Designing a minibinder against a Cryomorphaceae Hpt domain-containing protein

How can a small protein cover exposed hydrophobic side chains while also accommodating the hydroxyl groups and charges of both signs that lie among them? That is the problem posed by this mostly helical site on an Hpt domain-containing protein from Cryomorphaceae. The binder is a 64-residue miniprotein that presents two helices to it. All structures and binding outcomes here are computed, and none comes from an experiment.

Target sequence, possibly a single domain of the protein: MKNQIIDIEGLRRLSGNDEAFISEILKLYTDQAAKDVIELENGSSLEDWNSVRFVVHRMRSSAVPLGLKDLVVLLKKVEMKLKEDIYENVQSEIEKIIAISKHAIDDAKHQLSLTSA

Starting binder sequence: MISKKALENLLLILDFAYQLIQYFGPKAKKMKSPEEKLKYIIKIINFIIKYAELVLEEDEEEEQ

Co-folded model of the target and the binder:
């Protein structure tokens, strides 16, 4: 996927332009986000809303340094709904979270491949 | 007095810091050079500080 959604320049500013460290941060994100997507899919299908709430919170913390503002907003929305036992549209919002997260993971992998080319 | 939004920001920062320490801590421990290990640890700490600044500088709307 060629459309960049990660704010790579923002990440460079946060890391002091250390490309090796940036690669480690991107690798951390891809590893953690891939696990989070699986946990989110499983929790949602089982309607384990406590697990979903924890995963969404963790995903929000991970998404901030990558500048994924739309994803962060949606993650916070779902987290707040679940805290109030509101489930309307939650499954569709989780599907969007998963799609955006998969896009972000692909973008992070693409950014990592550029350093090896 | 700490607002609920300020407390939420702190918890988000601590969660991220914990994730970084869990991921990078073992890598730092395996480094042979004490100087390289210290530089690596300092870089991780500086990144956490920058993360905290980003969260605190953002309008609270990102967290709603």
């Amino acid at each position: 996927m060629k459309n960049q959604i990660i704010d790579i320049e923002g990440l460079r500013r946060l890391s002091g332009n250390d490309e090796a460290f940036i690669s480690e941060i991107l690798k951390l994100y891809t590893d953690q986000a891939a696990k989070d997507v699986i946990e989110l899919e499983n929790g949602s299908s089982l309607e384990d809303w406590n697990s979903v709430r924890f995963v969404v919170h963790r995903m929000r913390s991970s998404a901030v340094p990558l500048g994924l503002k739309d994803l962060v907003v949606l993650l916070k929305k779902v987290e707040m709904k679940l805290k109030e036992d509101i489930y309307e549209n939650v499954q569709s919002e989780i599907e969007k979270i998963i799609a955006i997260s998969k896009h972000a993971i692909d973008d992070a992998k693409h950014q990592l491949s550029l350093t090896s080319a | 007095m700490i607002s609920k939004k300020a407390l939420e920001n702190l918890l988000l920062i601590l969660d991220f810091a914990y994730q970084l320490i869990q991921y990078f801590g073992p890598k730092a421990k395996k480094m042979k050079s004490p100087e390289e290990k210290l530089k690596y640890i300092i870089k991780i700490i500086n990144f956490i500080i920058k993360y905290a600044e980003l969260v605190l500088e953002e309008d609270e709307e990102e967290e709603q």

At the start, binder helix 1 runs past target R60, S61 and L28, with salt bridges from binder E8 to target R60 and from binder K27 to target E24. Helix 2 sets binder F47 against target L11, L14, F21 and I25. Each variant is made from, and compared with, the best design so far, called the parent.

1. What does Y23F do in binder helix 1? Prediction: Computed binding is about the same. The tyrosine rests against target L28, and phenylalanine keeps that contact while also meeting target E24 and K27. Elsewhere, binder D15 gains contact with target H57. The added contacts bring no clear benefit, and the hydroxyl appears dispensable. The parent keeps Y23.

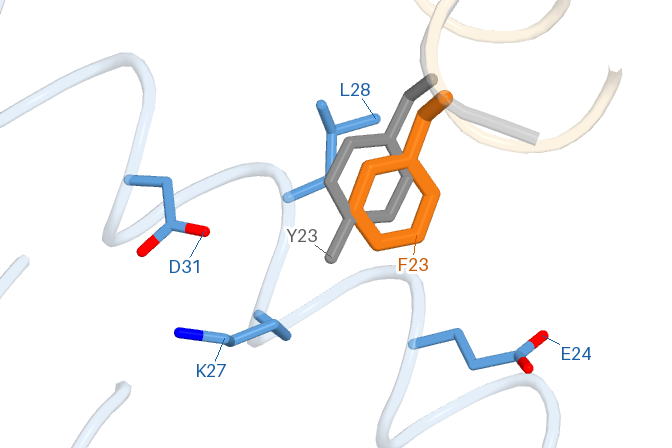
Y23F beside target E24, K27, L28 and D31, with the old side chain gray, the new one orange and target residues blue. Dashes in these pictures mark polar contacts in a single prediction; the text goes by what most predictions agree on, which may be fewer bonds.

2. How does E8L, early in helix 1, affect the design? Prediction: It scores below the parent. Glutamate forms a salt bridge with target R60, whereas leucine only grazes target K83. A hydrocarbon side chain cannot pair with either positive charge, so the lost salt bridge is the likely cost. The replacement is dropped.

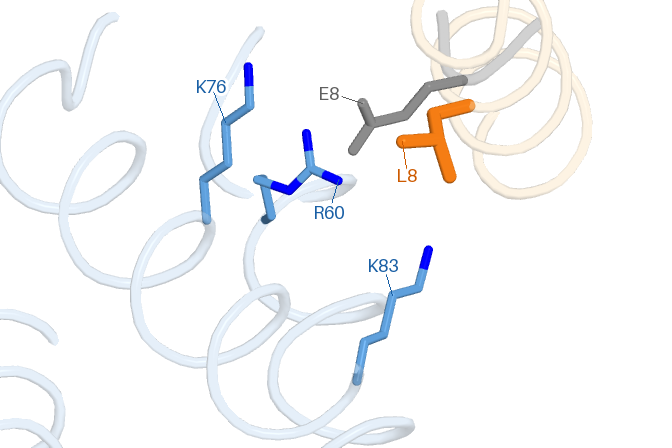
E8L with target R60, K76 and K83.

3. What about E8D at the same position? Prediction: Computed binding goes up. Aspartate preserves the salt bridge with target R60 and adds one with target K83, while binder D15 gains contact with target R58. The shorter acid seems better placed between the basic residues, enough to outweigh the nearby negative charge of target E79. This variant becomes the parent.

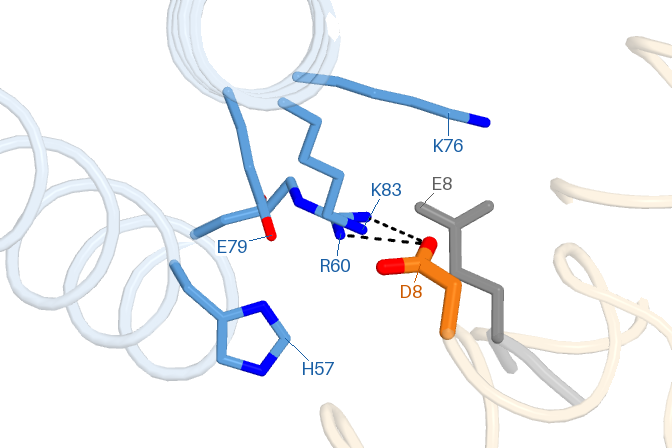
E8D among target H57, R60, K76, E79 and K83.

4. What follows from Y40W in helix 2? Prediction: The replacement is predicted to improve binding. Tyrosine makes a hydrogen bond to target E24; tryptophan instead lies against target A20, F21 and E24. Its broader ring probably covers this partly nonpolar surface well enough to repay the lost bond. Binder L54 also gains target L14, while binder F24 loses target I25. W40 is carried forward.

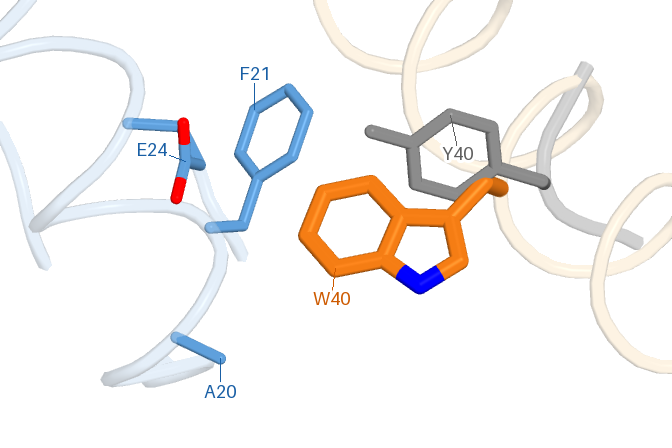
Y40W beside target A20, F21 and E24.

5. How does L54F, farther along helix 2, compare? Prediction: Computed binding goes down. Leucine touches both L14 and V64 of the target, but phenylalanine retains only V64. Both side chains are hydrophobic, so shape is the probable difference: a rigid, flat ring may fit here less well than a branched chain. L54 stays.

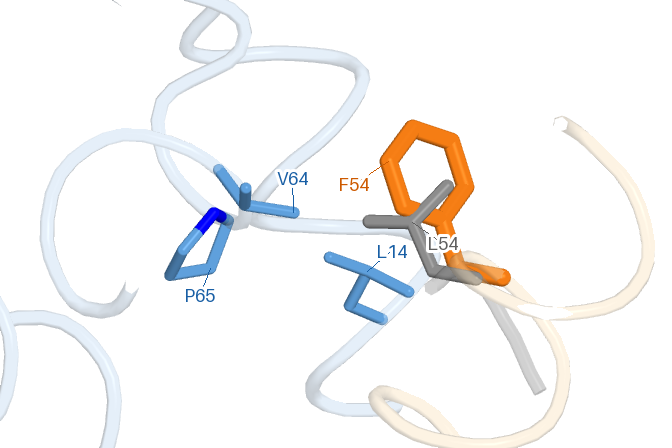
L54F with target L14, V64 and P65.

6. What is the effect of D15S in the middle of helix 1? Prediction: The variant scores above the parent. Aspartate sits against target R58 and S61 without forming a salt bridge. Serine makes a hydrogen bond to target S61, and the backbone of binder L11 gains one to target H57. A small, neutral hydroxyl may let the helix settle more comfortably on this polar stretch. S15 joins the parent.

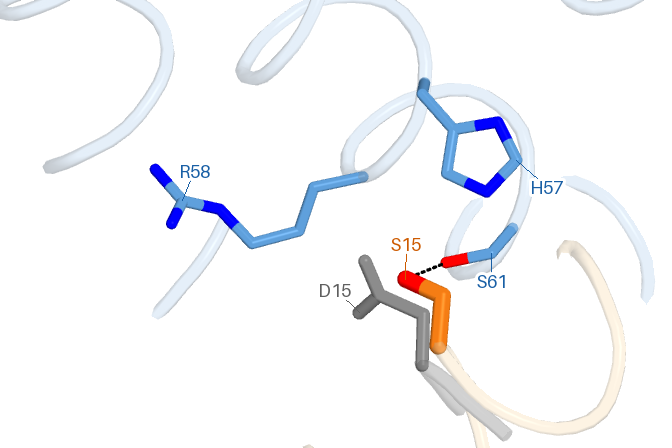
D15S near target H57, R58 and S61.

7. What happens when K50R, V55L and E57Q are made together in helix 2? Prediction: Computed binding rises. Arginine keeps the lysine's contact with target L14 and adds a hydrogen bond to that residue's backbone. Binder position 55 only brushes target V64 with either side chain, and position 57 has no lasting contact before or after. Elsewhere, binder F16 and Q19 gain target L28 and binder I44 gains target F21, while binder F47 loses target S15 and binder L54 loses target V64. The arginine's bond is a plausible contributor, but no replacement can be credited alone. All three are kept.

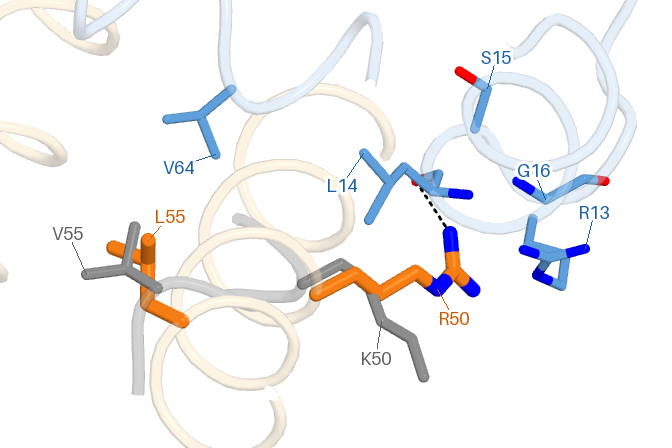
K50R and V55L with target R13, L14, S15, G16 and V64.

8. How does the combination of L11H and F16L in helix 1 with R50E in helix 2 fare? Prediction: It is predicted to impair binding. Histidine retains the backbone hydrogen bond to target H57. Leucine at 16 gives up the ring's contacts with target L28, S61, S62 and P65, making only a backbone hydrogen bond to S61. Glutamate at 50 still touches target L14 but no longer bonds to its backbone. Binder S15 and Q19 lose their hydrogen bonds to target S61, and Q19 also leaves target L28, although the backbone of binder L12 gains a bond to target S61. Lost packing and lost hydrogen bonds could both matter, and their effects cannot be separated. The set is discarded.

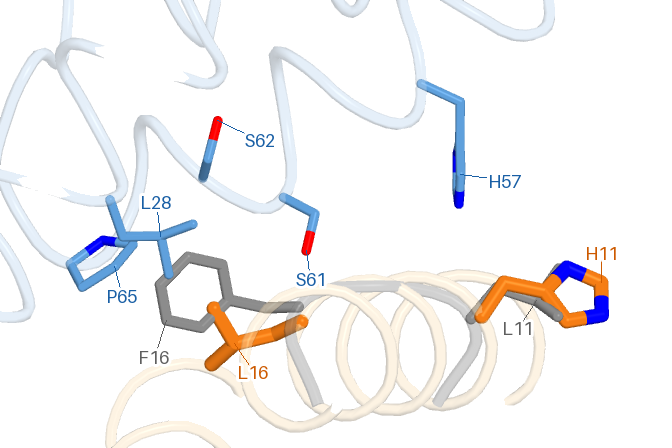
F16L and L11H with target L28, H57, S61, S62 and P65.

9. What does F47Y do in helix 2? Prediction: This variant scores below the parent. Both rings contact target L11, L14, F21 and I25, but tyrosine loses target P65. Helix 1 is affected too: binder S15 loses its hydrogen bond to target S61, and binder F16 its packing against target L28 and S61, while the backbones of binder L12 and F16 gain bonds to that serine. The added hydroxyl probably suits this hydrophobic patch poorly and shifts how the binder sits. F47 remains.

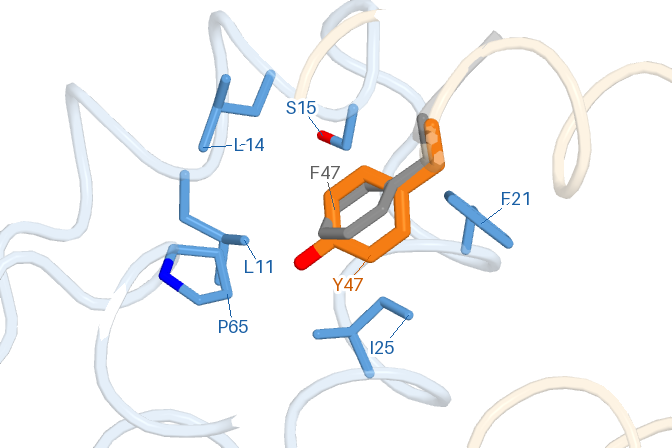
F47Y among target L11, L14, S15, F21, I25 and P65.

10. How does the design respond to L20I in helix 1? Prediction: Computed binding hardly moves. Either isomer makes only glancing contact with target I25 and L28, which may be why the branch position matters little. Binder Y23 gains target K27, and binder Q19 loses target L28. The parent is unchanged.

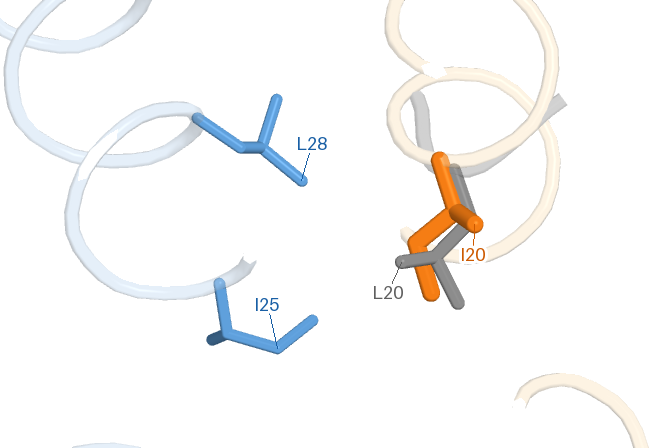
L20I near target I25 and L28.

11. What comes of I2L, in the loop at the binder's amino terminus? Prediction: The variant scores about level with the parent. Neither residue has a persistent contact with the target, so this conservative exchange has no evident way to alter the interface. It is not retained.

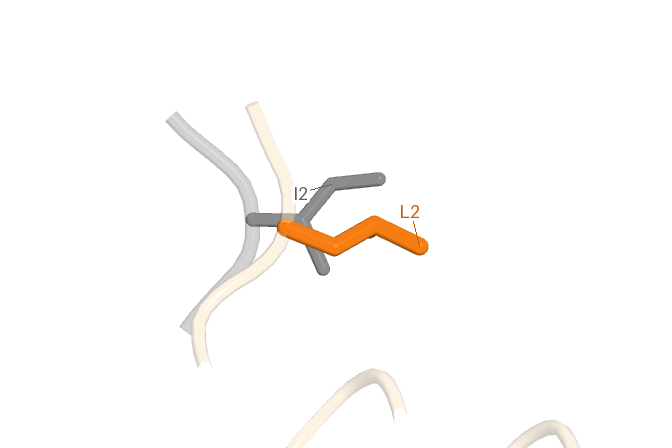
I2L, with no target residue close enough to draw.

12. What is the result of L11G in binder helix 1? Prediction: Binding is predicted to stay much the same. This position hydrogen-bonds to target H57 through its backbone, and glycine does so just as leucine and histidine do. The leucine side chain therefore seems to add little at the interface. The parent keeps its L11.

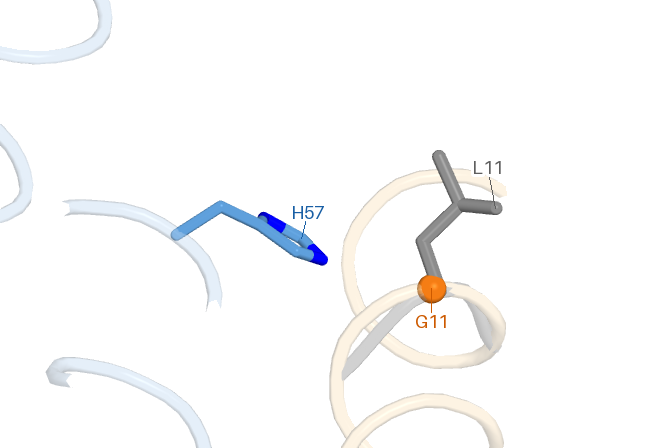
Binder L11G beside target H57.

13. How does I13V in helix 1 compare? Prediction: There is little change in computed binding. Neither isoleucine nor valine steadily engages the target, and the binder appears to tolerate a side chain one carbon smaller here. I13 stays.

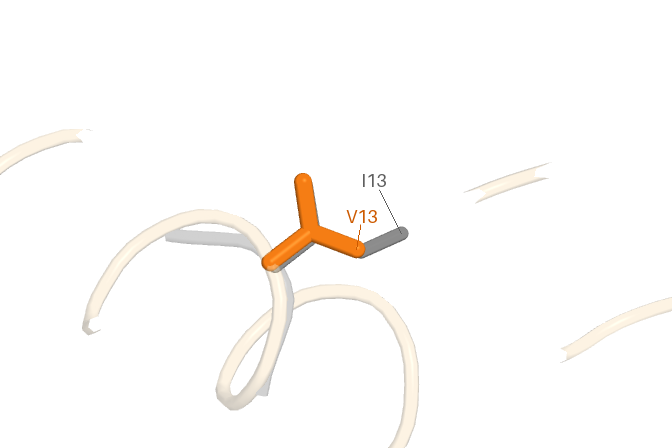
I13V, with no target residue within drawing range.

14. What does L56A do near the end of helix 2? Prediction: It scores about the same as the parent. Leucine has no stable target contact to lose, and alanine makes none. Both residues favor helices, which may help explain the tolerance. The replacement is not carried forward.

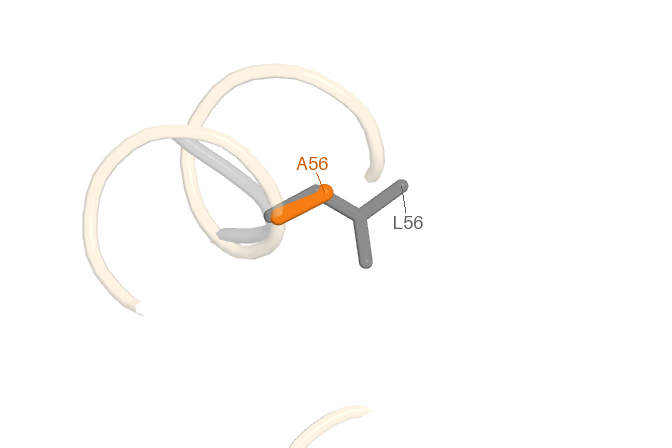
L56A, with no target residue near enough to show.

15. What about K29A, late in helix 1? Prediction: Computed binding holds roughly steady. The lysine has no regular partner on the target, nor does the alanine, so removing this charge breaks no interface pairing. The parent keeps K29.

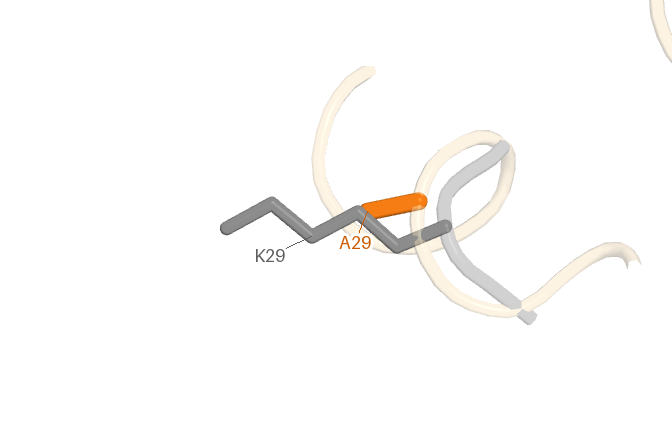
K29A, with no target residue close enough to appear.

16. What follows from K27E in binder helix 1? Prediction: Computed binding falls. Lysine forms a salt bridge with target E24, whereas glutamate finds no lasting contact. Binder Y23 also loses the hydrogen bond it makes to target E24 in this parent, though it gains contact with target K27. Reversing the charge probably turns an attraction to target E24 into a repulsion. The binder's lysine is retained.

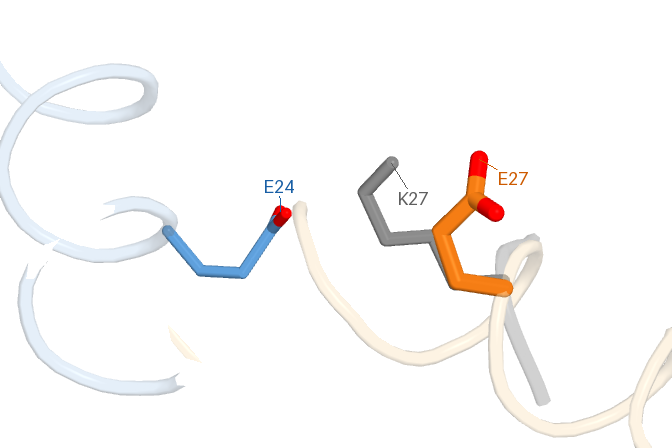
Binder K27E near target E24.

17. How does R50P in helix 2 fare? Prediction: It scores far below the parent. Proline still touches target L14 but loses the hydrogen bond to its backbone. New contacts, binder F47 with target S15 and binder L54 with target V64, do not compensate, nor does a salt bridge from binder E62 to target K76. Proline also lacks the amide hydrogen needed within a helix, so the large drop may reflect strain in helix 2 as well as the missing bond. R50 stays.

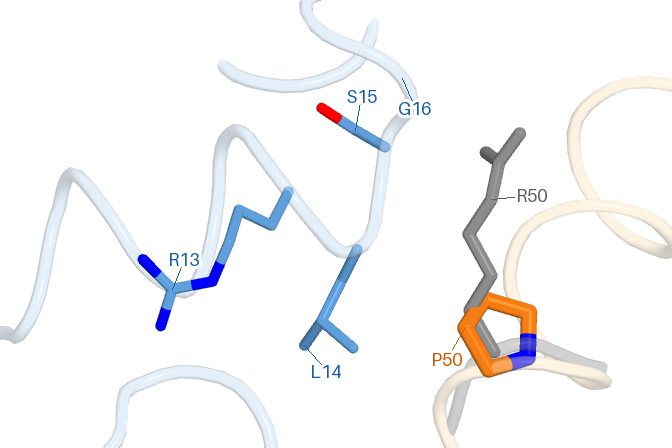
R50P beside target R13, L14, S15 and G16.

18. What is the effect of Y23W in helix 1? Prediction: Computed binding is essentially unchanged. Like tyrosine, tryptophan hydrogen-bonds to target E24 and touches target L28, but it trades packing against target E24 for target K27 and D31. Together with Y23F, this suggests that the position accepts different aromatic rings without a clear preference. The parent keeps Y23.

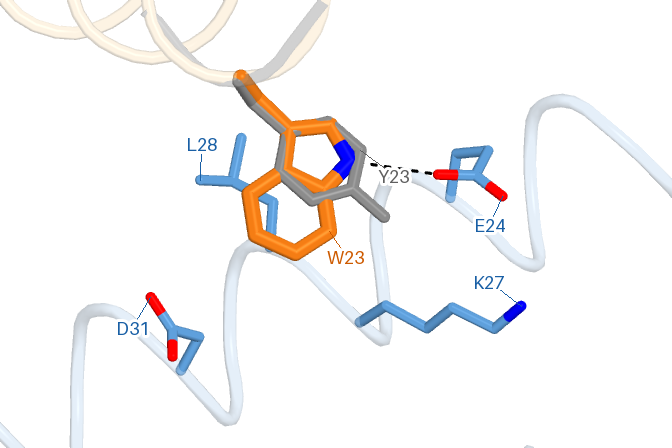
Y23W with target E24, K27, L28 and D31.

The best design overall is variant 7, which carries E8D, D15S, Y40W, K50R, V55L and E57Q. Its computed binding is far above that of the starting design, and its interface is predicted with confidence.

Final binder sequence: MISKKALDNLLLILSFAYQLIQYFGPKAKKMKSPEEKLKWIIKIINFIIRYAELLLQEDEEEEQ

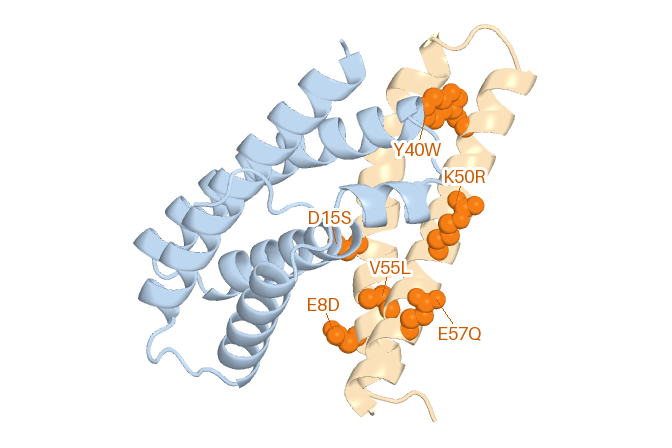
The whole final complex, with the target pale blue, the binder pale orange and side chains that differ from the start as orange spheres.

The predictions favor a binder that covers the target's hydrophobic surface with well-fitting nonpolar side chains. On binder helix 2, that means phenylalanine at 47 against target L11, L14, F21, I25 and P65, tryptophan at 40 over target A20 and F21, and leucine at 54 beside target L14. Binder F16 and R50 belong to the favored design too, although the evidence for them comes from combined replacements and a proline.

Around that surface, the predictions favor matched polar partners: aspartate at binder 8 for target R60, serine at binder 15 for target S61, and lysine at binder 27 for target E24. Binder L12, Q19, F24, K43, I44 and Y51 also contact the target in the model, but their alternatives are untested. Binder position 23 accepts tyrosine, phenylalanine or tryptophan, and the single replacements at 2, 11, 13, 20, 29 and 56 make little computed difference. The binder changes that the predictions advise against are leucine in place of the acid at 8, a negative charge at 27, a ring hydroxyl at 47, phenylalanine at 54 and, most strongly, proline at 50.